Sequence changes in a nanobody against a putative pre-16S rRNA nuclease

The target was a bacterial protein, the putative pre-16S rRNA nuclease, and the binder was a nanobody.

Target sequence: MTLFYGRILGIDYGSKRIGVAVSDPLKIISQGVGTLENDDRTFDRLKKIITEREIDLIVVGMPYTDDGGKGKKALEVDAFIESLIRTTDVGIVTWDESFSSVNAQRSFIDGGMKKKQRRQKQRVDEMAARLMLQDYLDHRPGG

Starting nanobody, the first reference: DVQLVESGGGLVQPGGSLRLSCAASESDFRYYSMAWYRQGPGEQRELVAVIRANGKTDYADSVKGRFTISRDNAKNMVYLLMSNLRPEDTAVYYCNRYDGGPWGQGTQVTVSS

Structure prediction before any mutation:
């Protein structure tokens, strides 16, 4: 029987870049790991992280619309998760980002940041993953 | 809110069979690993079986070969087919996400001659 001794991986999906965060082994604190390019090698890179960090659960942010439905970005996340399910046996859950501080912070950044600040966008994407995972760790049942 | 409703429990003789059902209301149910747990009298709740989104399963040693977990993603259902039941299988059985979540009321299985 599989036991939960590993870490939790948080994923903030984006069409160009994917933010990544990992919990500690006690599943209390989220730490940003970085961003990945969203390209043909994304799932190979994710498999490496899963193995090297001993991930036993993956949390993917899901940006539901205000009425609880799925807009264009949420449908892209669906397709990403379906591919992720084919990539690993590690369990996957979604975490609602529709009204979280992660969604508010992302919307502020997208609306107010200049395109020439690519390095800052990567750090924001990593921070979004970190904050989403921390929100999950703080508010999950039992947790 | 996620809600889980277990059903199908009952009184059964040793060696008998029973099929438990779990109805989930989660919209992304097809992505989750789901599990059955049980809690016998005076015991801690224990993991019985897991089914992953890709259909891969795993079982506690005490039930391997006797229990089968399955799912129907179109109906948001998880099942536990229990065969060759023994008195030590007597417990309240709970369905939940493998990562955890609110517990339902469970369904009582009693194996007695």
């Amino acid at each position: 029987m599989t036991l939960f001794y590993g870490r939790i991986l948080g994923i903030d999906y984006g069409s160009k870049r994917i933010g990544v965060a990992v919990s500690d082994p006690l599943k209390i604190i989220s730490q940003g790991v970085g961003t990945l390019e969203n390209d043909d090698r994304t799932f190979d890179r994710l498999k490496k992280i899963i193995t090297e960090r001993e991930i036993d659960l993956i949390v993917v942010g899901m940006p539901y619309t205000d009425d609880g439905g799925k807009g264009k970005k949420a449908l892209e996340v669906d397709a990403f998760i379906e591919s992720l399910i084919r990539t690993t046996d590690v369990g996957i859950v979604t975490w609602d980002e529709s009204f979280s501080s992660v969604n508010a912070q992302r919307s502020f950044i997208d609306g107010g940041m200049k395109k020439k600040q690519r390095r800052q966008k990567q750090r924001v994407d990593e921070m979004a993953a970190r904050l989403m995972l921390q929100d999950y760790l703080d508010h999950r049942p039992g947790g | 809110d996620v809600q889980l409703v277990e059903s199908g429990g009952g009184l059964v003789q040793p060696g008998g069979s029973l099929r438990l059902s779990c109805a989930a209301s989660e919209s992304d149910f097809r992505y989750y690993s789901m599990a059955w747990y049980r809690q016998g009298p005076g015991e801690q709740r224990e993991l019985v079986a897991v089914i992953r989104a890709n259909g891969k399963t795993d079982y506690a040693d005490s039930v391997k070969g006797r229990f089968t977990i399955s799912r129907d993603n179109a109906k948001n259902m998880v099942y536990l087919l229990m065969s060759n039941l023994r008195p030590e299988d007597t417990a309240v059985y709970y369905c939940n996400r493998y990562d955890g979540g609110p517990w339902g009321q469970g369904t009582q299985v009693t194996v007695s001659s």

Every structure and every binding effect described here is a computer's prediction, and none was measured.

The first trial combined D28→N/N54→S/D99→G, and the triple swap was predicted to be strongly deleterious, so the reference stayed as it was. In the reference, binder D28, in the first binding loop (CDR1), formed a salt bridge with target K70 and hydrogen bonds to Y64 and T94, though it also sat near the like-charged D78. N54 in CDR2 hydrogen-bonded to D89, and D99 in CDR3 packed against L57 and V93. The model gave no reliable placement for the variant, so its contacts cannot show which swap did the harm.

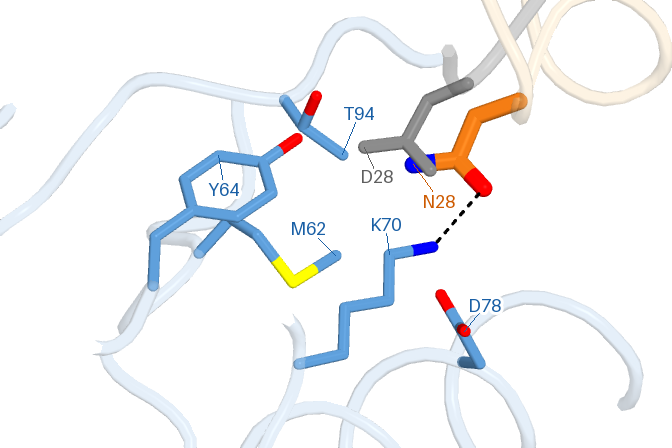
Close-up of D28→N with target residues M62, Y64, K70, D78 and T94; the old side chain is gray, the new one orange and the target blue. Only one of the repeated predictions is pictured each time, with dashes for its possible hydrogen bonds; the text goes by what most predictions agree on, which may be fewer bonds.

The second trial made the swaps K56→H/R97→Y/D99→T. Affinity was expected to fall sharply, and the reference was kept. Binder K56, in CDR2, had paired its positive charge with target D89, while R97 in CDR3 only grazed V93 and D99 packed on L57 and V93. No dependable interface was predicted afterwards. Histidine is mostly neutral at ordinary pH, so a weakened charge pair with D89 may have contributed.

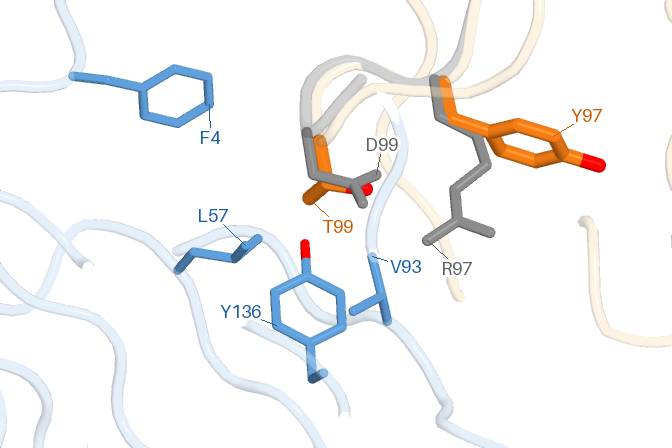
Close-up of R97→Y and D99→T, laid onto the earlier design's pose, with target residues F4, L57, V93 and Y136.

In the third trial, D28→N/D99→G were tested without a change at position 54. Predicted binding was again greatly reduced, and the reference stood. The contacts at stake were D28's links to target Y64, K70 and T94 and D99's packing on L57 and V93. As the variant had no trustworthy pose, the two swaps could not be separated, but N54→S was evidently not needed for a large loss.

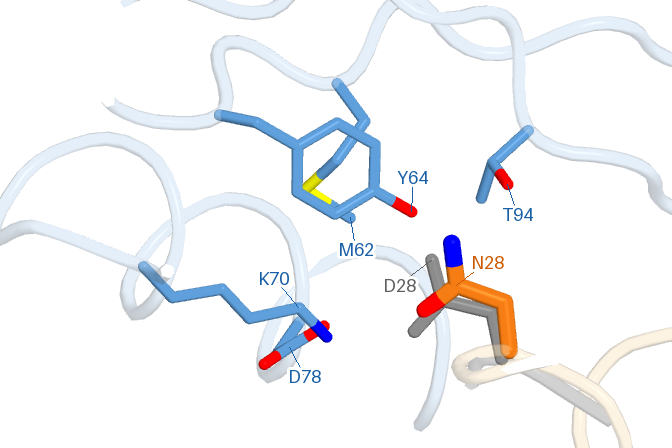
Close-up of D28→N, laid onto the earlier design's pose, with target residues M62, Y64, K70, D78 and T94.

The fourth trial joined Y32→T/S33→A/N54→S. This variant was predicted to bind better and became the reference. In CDR1, T32 gave up the tyrosine's packing on target V93 and its hydrogen bond to T94, but A33 now packed on G91, and its backbone hydrogen-bonded with that of I92. S54 kept the hydrogen bond to D89. Nearby, binder R52 gained packing on V90 and G91. Alanine's small, nonpolar side chain probably suited the close contact with G91, although the three swaps were not tested apart.

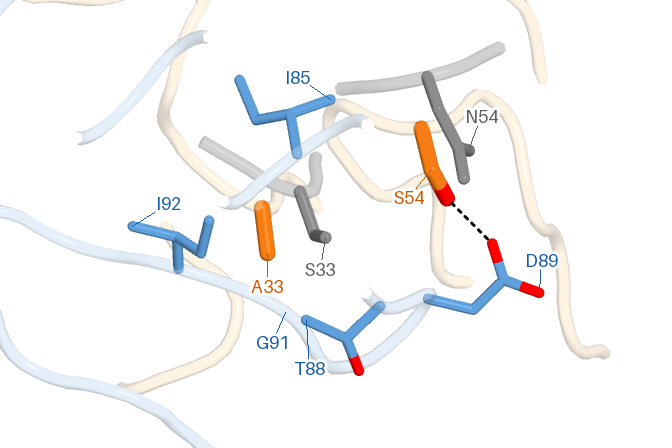
Close-up of S33→A and N54→S with target residues I85, T88, D89, G91 and I92.

For the fifth trial the swaps were T32→I/R97→V/Y98→V, a combination predicted to be highly deleterious; the reference was unchanged. T32 had made only slight contact with target I92 and V93, whereas R97 packed on V93 and Y98, also in CDR3, packed on F4. The variant's interface could not be modelled with confidence. Valine is much smaller than tyrosine and has no aromatic ring, which plausibly weakened the contact with F4.

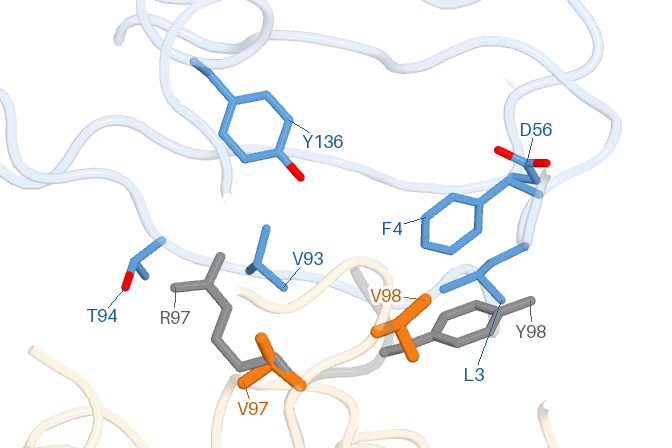
Close-up of R97→V and Y98→V, laid onto the earlier design's pose, with target residues L3, F4, D56, V93, T94 and Y136.

The sixth trial paired D28→L/S54→D. It was expected to reduce affinity severely, leaving the reference in place. Binder D28 had held a salt bridge with target K70 and a hydrogen bond to Y64, and S54 had both touched and hydrogen-bonded to D89. No firm pose followed the swaps. An aspartate at position 54 would set a negative charge beside the negative D89, a likely source of repulsion.

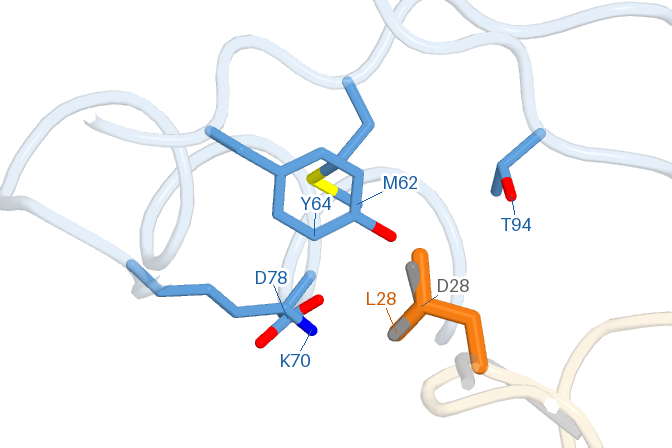
Close-up of D28→L, laid onto the earlier design's pose, with target residues M62, Y64, K70, D78 and T94.

In the seventh trial, Y31→D/T32→N/R97→H were introduced together, and predicted binding was much reduced. The reference did not change. Y31, in CDR1, had packed on target D78, I81 and E82 while hydrogen-bonding to D78; R97 had packed on V93. These contacts had no reliable counterpart in the variant. Aspartate at position 31 would face two acidic target residues, D78 and E82, so charge repulsion may explain part of the loss.

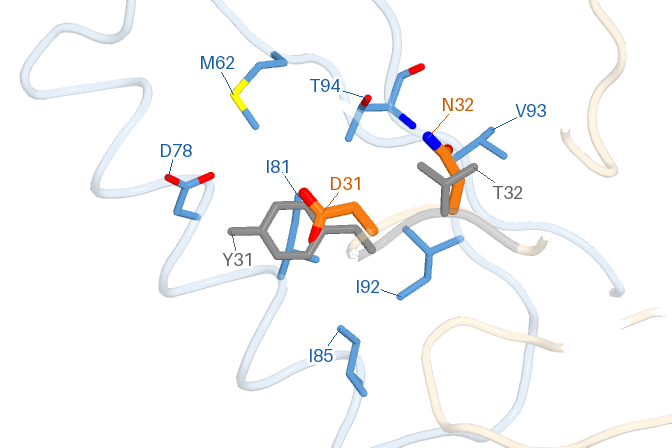
Close-up of Y31→D and T32→N, laid onto the earlier design's pose, with target residues M62, D78, I81, I85, I92, V93 and T94.

The eighth trial carried Y31→V/Y98→F/D99→S and was predicted to bind far worse, so the reference was retained. Besides Y31's contacts with target D78, I81 and E82, the reference had Y98 against F4, and D99 packed on V93 and Y136 with a hydrogen bond to Y136. The variant's placement was too uncertain to read. Valine cannot replace the tyrosine's side-chain hydrogen bond to D78, which may have been one cost.

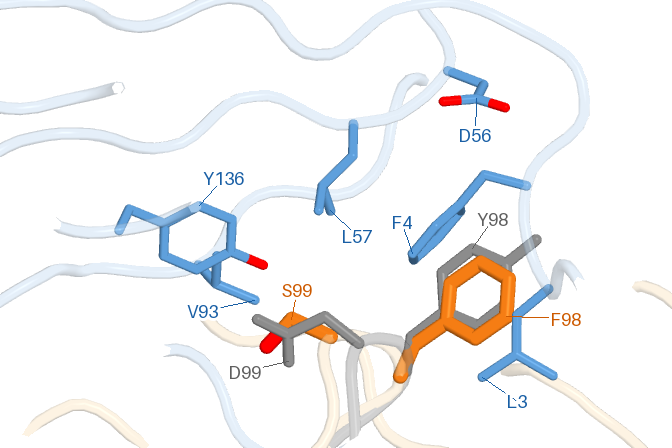
Close-up of Y98→F and D99→S, laid onto the earlier design's pose, with target residues L3, F4, D56, L57, V93 and Y136.

The ninth trial tested R30→F/Y31→H/G101→Y. The effect was predicted to be strongly deleterious, and the reference remained. Binder R30, in CDR1, had formed a salt bridge with target E82, next to Y31's contacts with D78, I81 and E82; G101, in CDR3, only brushed P141. No convincing interface emerged from the model. Phenylalanine has no charge to offer E82, so losing that salt bridge probably hurt.

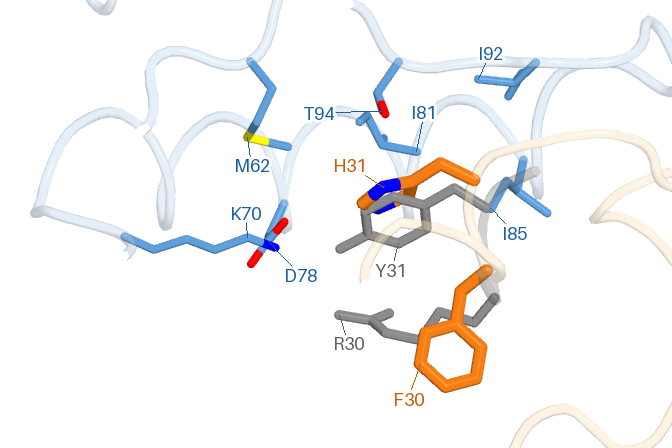
Close-up of R30→F and Y31→H, laid onto the earlier design's pose, with target residues M62, K70, D78, I81, I85, I92 and T94.

With Y31→H/R52→L/K56→I, the tenth trial was also expected to lower affinity by a large margin, and the reference held. Here the model did resolve the contacts. H31 still packed on target D78, I81 and E82, but hydrogen-bonded to E82 instead of D78. L52 kept G91 and lost V90, while I56 still lay against D89. S54 lost its contacts with D89, and A33 its packing on G91. Leucine and isoleucine removed two positive charges close to the acidic D89, a plausible reason for the drop.

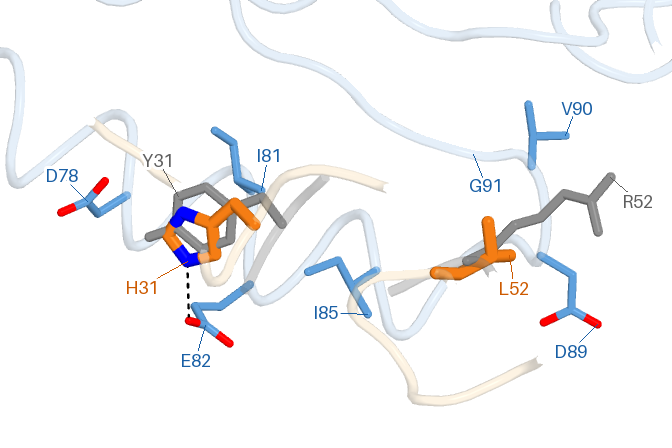
Close-up of Y31→H and R52→L with target residues D78, I81, E82, I85, D89, V90 and G91.

The eleventh trial made S54→K/G101→W. Predicted binding was reduced, though less drastically than in the tenth, and the reference was kept. K54 packed on target I85 but lost the serine's hydrogen bond to D89. W101 gained broad packing on W95, Y136, H139, R140 and P141, while neighbouring D99 lost V93 and Y136. The bulky tryptophan may have displaced contacts worth more than those it added.

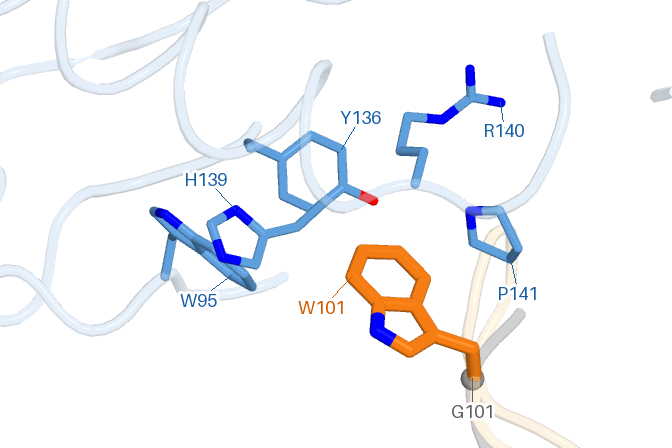
Close-up of G101→W with target residues W95, Y136, H139, R140 and P141.

The twelfth trial combined D28→N/A53→G. Binding was predicted to improve, and this variant became the reference. N28 hydrogen-bonded to target Y64, K70 and T94, replacing the aspartate's salt bridge with K70. G53, in CDR2, barely reached I85, which A53 had packed against, but Y31 gained packing on I85 and T94. Neutral asparagine probably eased the repulsion from D78. The same D28→N swap had appeared in two losing combinations, so its effect seemed to depend on its companions.

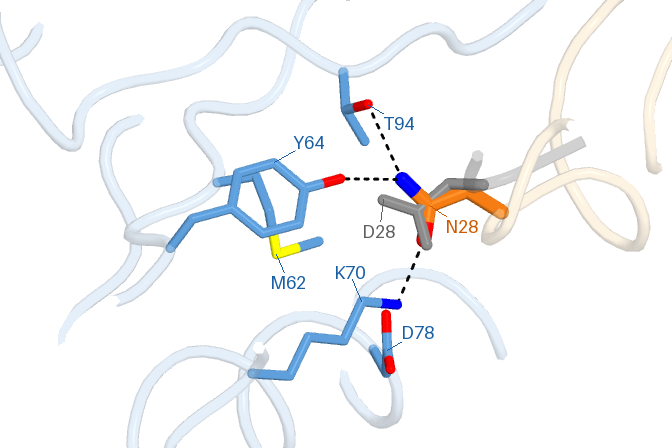
Close-up of D28→N with target residues M62, Y64, K70, D78 and T94.

In the thirteenth trial the swaps were Y31→H/D58→S/R97→M, and the variant was predicted to bind much worse than the reference, which was retained. Y31 had hydrogen-bonded to target D78 and packed on I81, I85 and T94. D58, in CDR2, had packed on L3, and the R97 side chain had packed on V93 and hydrogen-bonded to the backbone of T94. The variant's pose was unreliable. Methionine's nonpolar side chain is poorly suited to replacing that last hydrogen bond, a probable part of the loss.

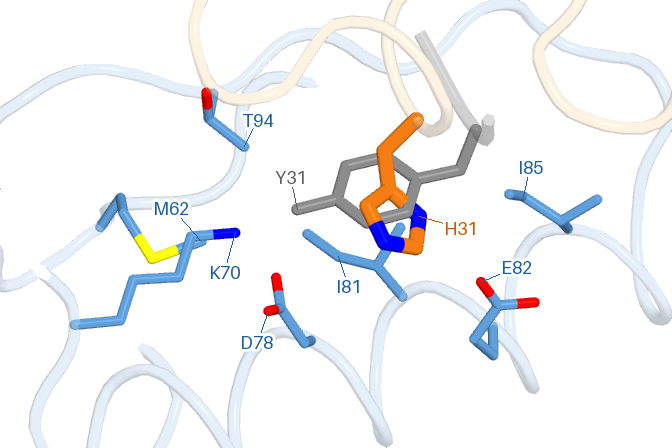
Close-up of Y31→H with target residues M62, K70, D78, I81, E82, I85 and T94.

The fourteenth trial brought in N28→R/S54→Q/D99→G. It was predicted to be beneficial and became the reference. R28 formed a salt bridge with target D78, packed on M62 and hydrogen-bonded to the backbone of G69. Q54 packed on I85 and D89, and its side chain hydrogen-bonded to the backbones of T88 and V90. G99 gave up D99's contacts with V93 and Y136, but its own backbone hydrogen-bonded to T2, which binder Y37 and L47 now also touched. Arginine's positive charge suits D78, a likely but not isolated contribution.

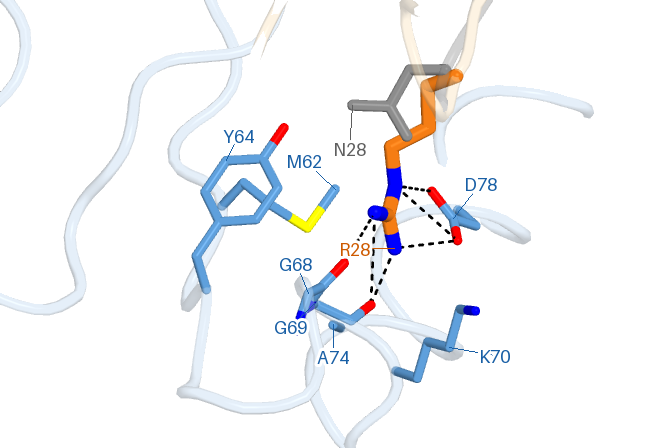
Close-up of N28→R with target residues M62, Y64, G68, G69, K70, A74 and D78.

The fifteenth trial consisted of R28→I/Y31→F/Y59→L, which was expected to reduce affinity greatly; the reference stood. I28 only skimmed target T94, and F31 packed on I81, E82 and I85 without the hydrogen bond to D78. L59, in CDR2, lost a slight contact with F4. The whole pose shifted, and Y37 and L47 came away from T2. Isoleucine cannot form the arginine's salt bridge with D78, which probably mattered, even though binder R30 now paired with that residue.

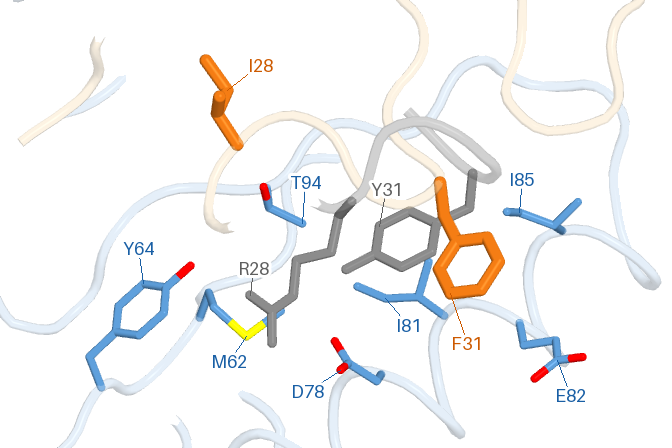
Close-up of R28→I and Y31→F with target residues M62, Y64, D78, I81, E82, I85 and T94.

The best design overall was therefore the variant from the fourteenth trial, predicted to bind far better than the starting nanobody.

Final design: DVQLVESGGGLVQPGGSLRLSCAASESRFRYTAMAWYRQGPGEQRELVAVIRGQGKTDYADSVKGRFTISRDNAKNMVYLLMSNLRPEDTAVYYCNRYGGGPWGQGTQVTVSS

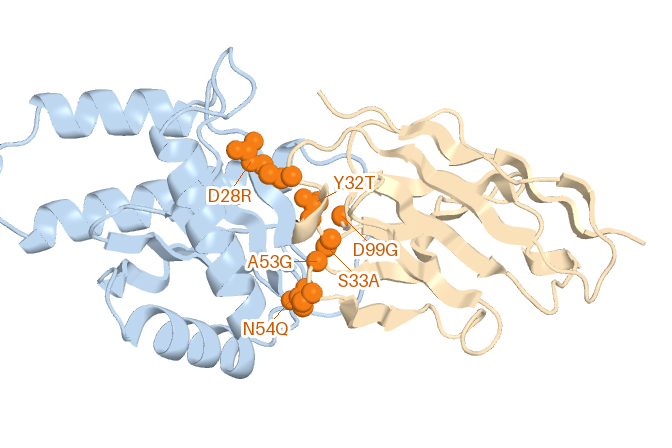
The whole final complex, with the target pale blue, the binder pale orange and the side chains that differ from the start shown as orange spheres.

Taken together, the predictions favor a binder that answers this target's acidic patch with positive charge and hydrogen bonds. At position 28, arginine served best, facing D78; asparagine was tolerated in one setting, and the nonpolar leucine and isoleucine appeared only in losing combinations. R30 is worth keeping for E82, and K56 for its place beside D89. Y31 seems to need both its ring and its hydrogen bond to D78, since aspartate, valine, histidine and phenylalanine all accompanied large losses. At position 54, a neutral polar side chain, serine or better glutamine, suited the surroundings of D89, whereas aspartate and lysine did not. A small alanine at 33 fits against G91. In CDR3, R97 and Y98 are best left alone, and G101 gained nothing from a bulky aromatic. Glycine at 99 was favored only alongside R28 and Q54, having twice been part of a losing set. Because nearly every lesson comes from swaps made together, each remains a predicted tendency and not a proven rule.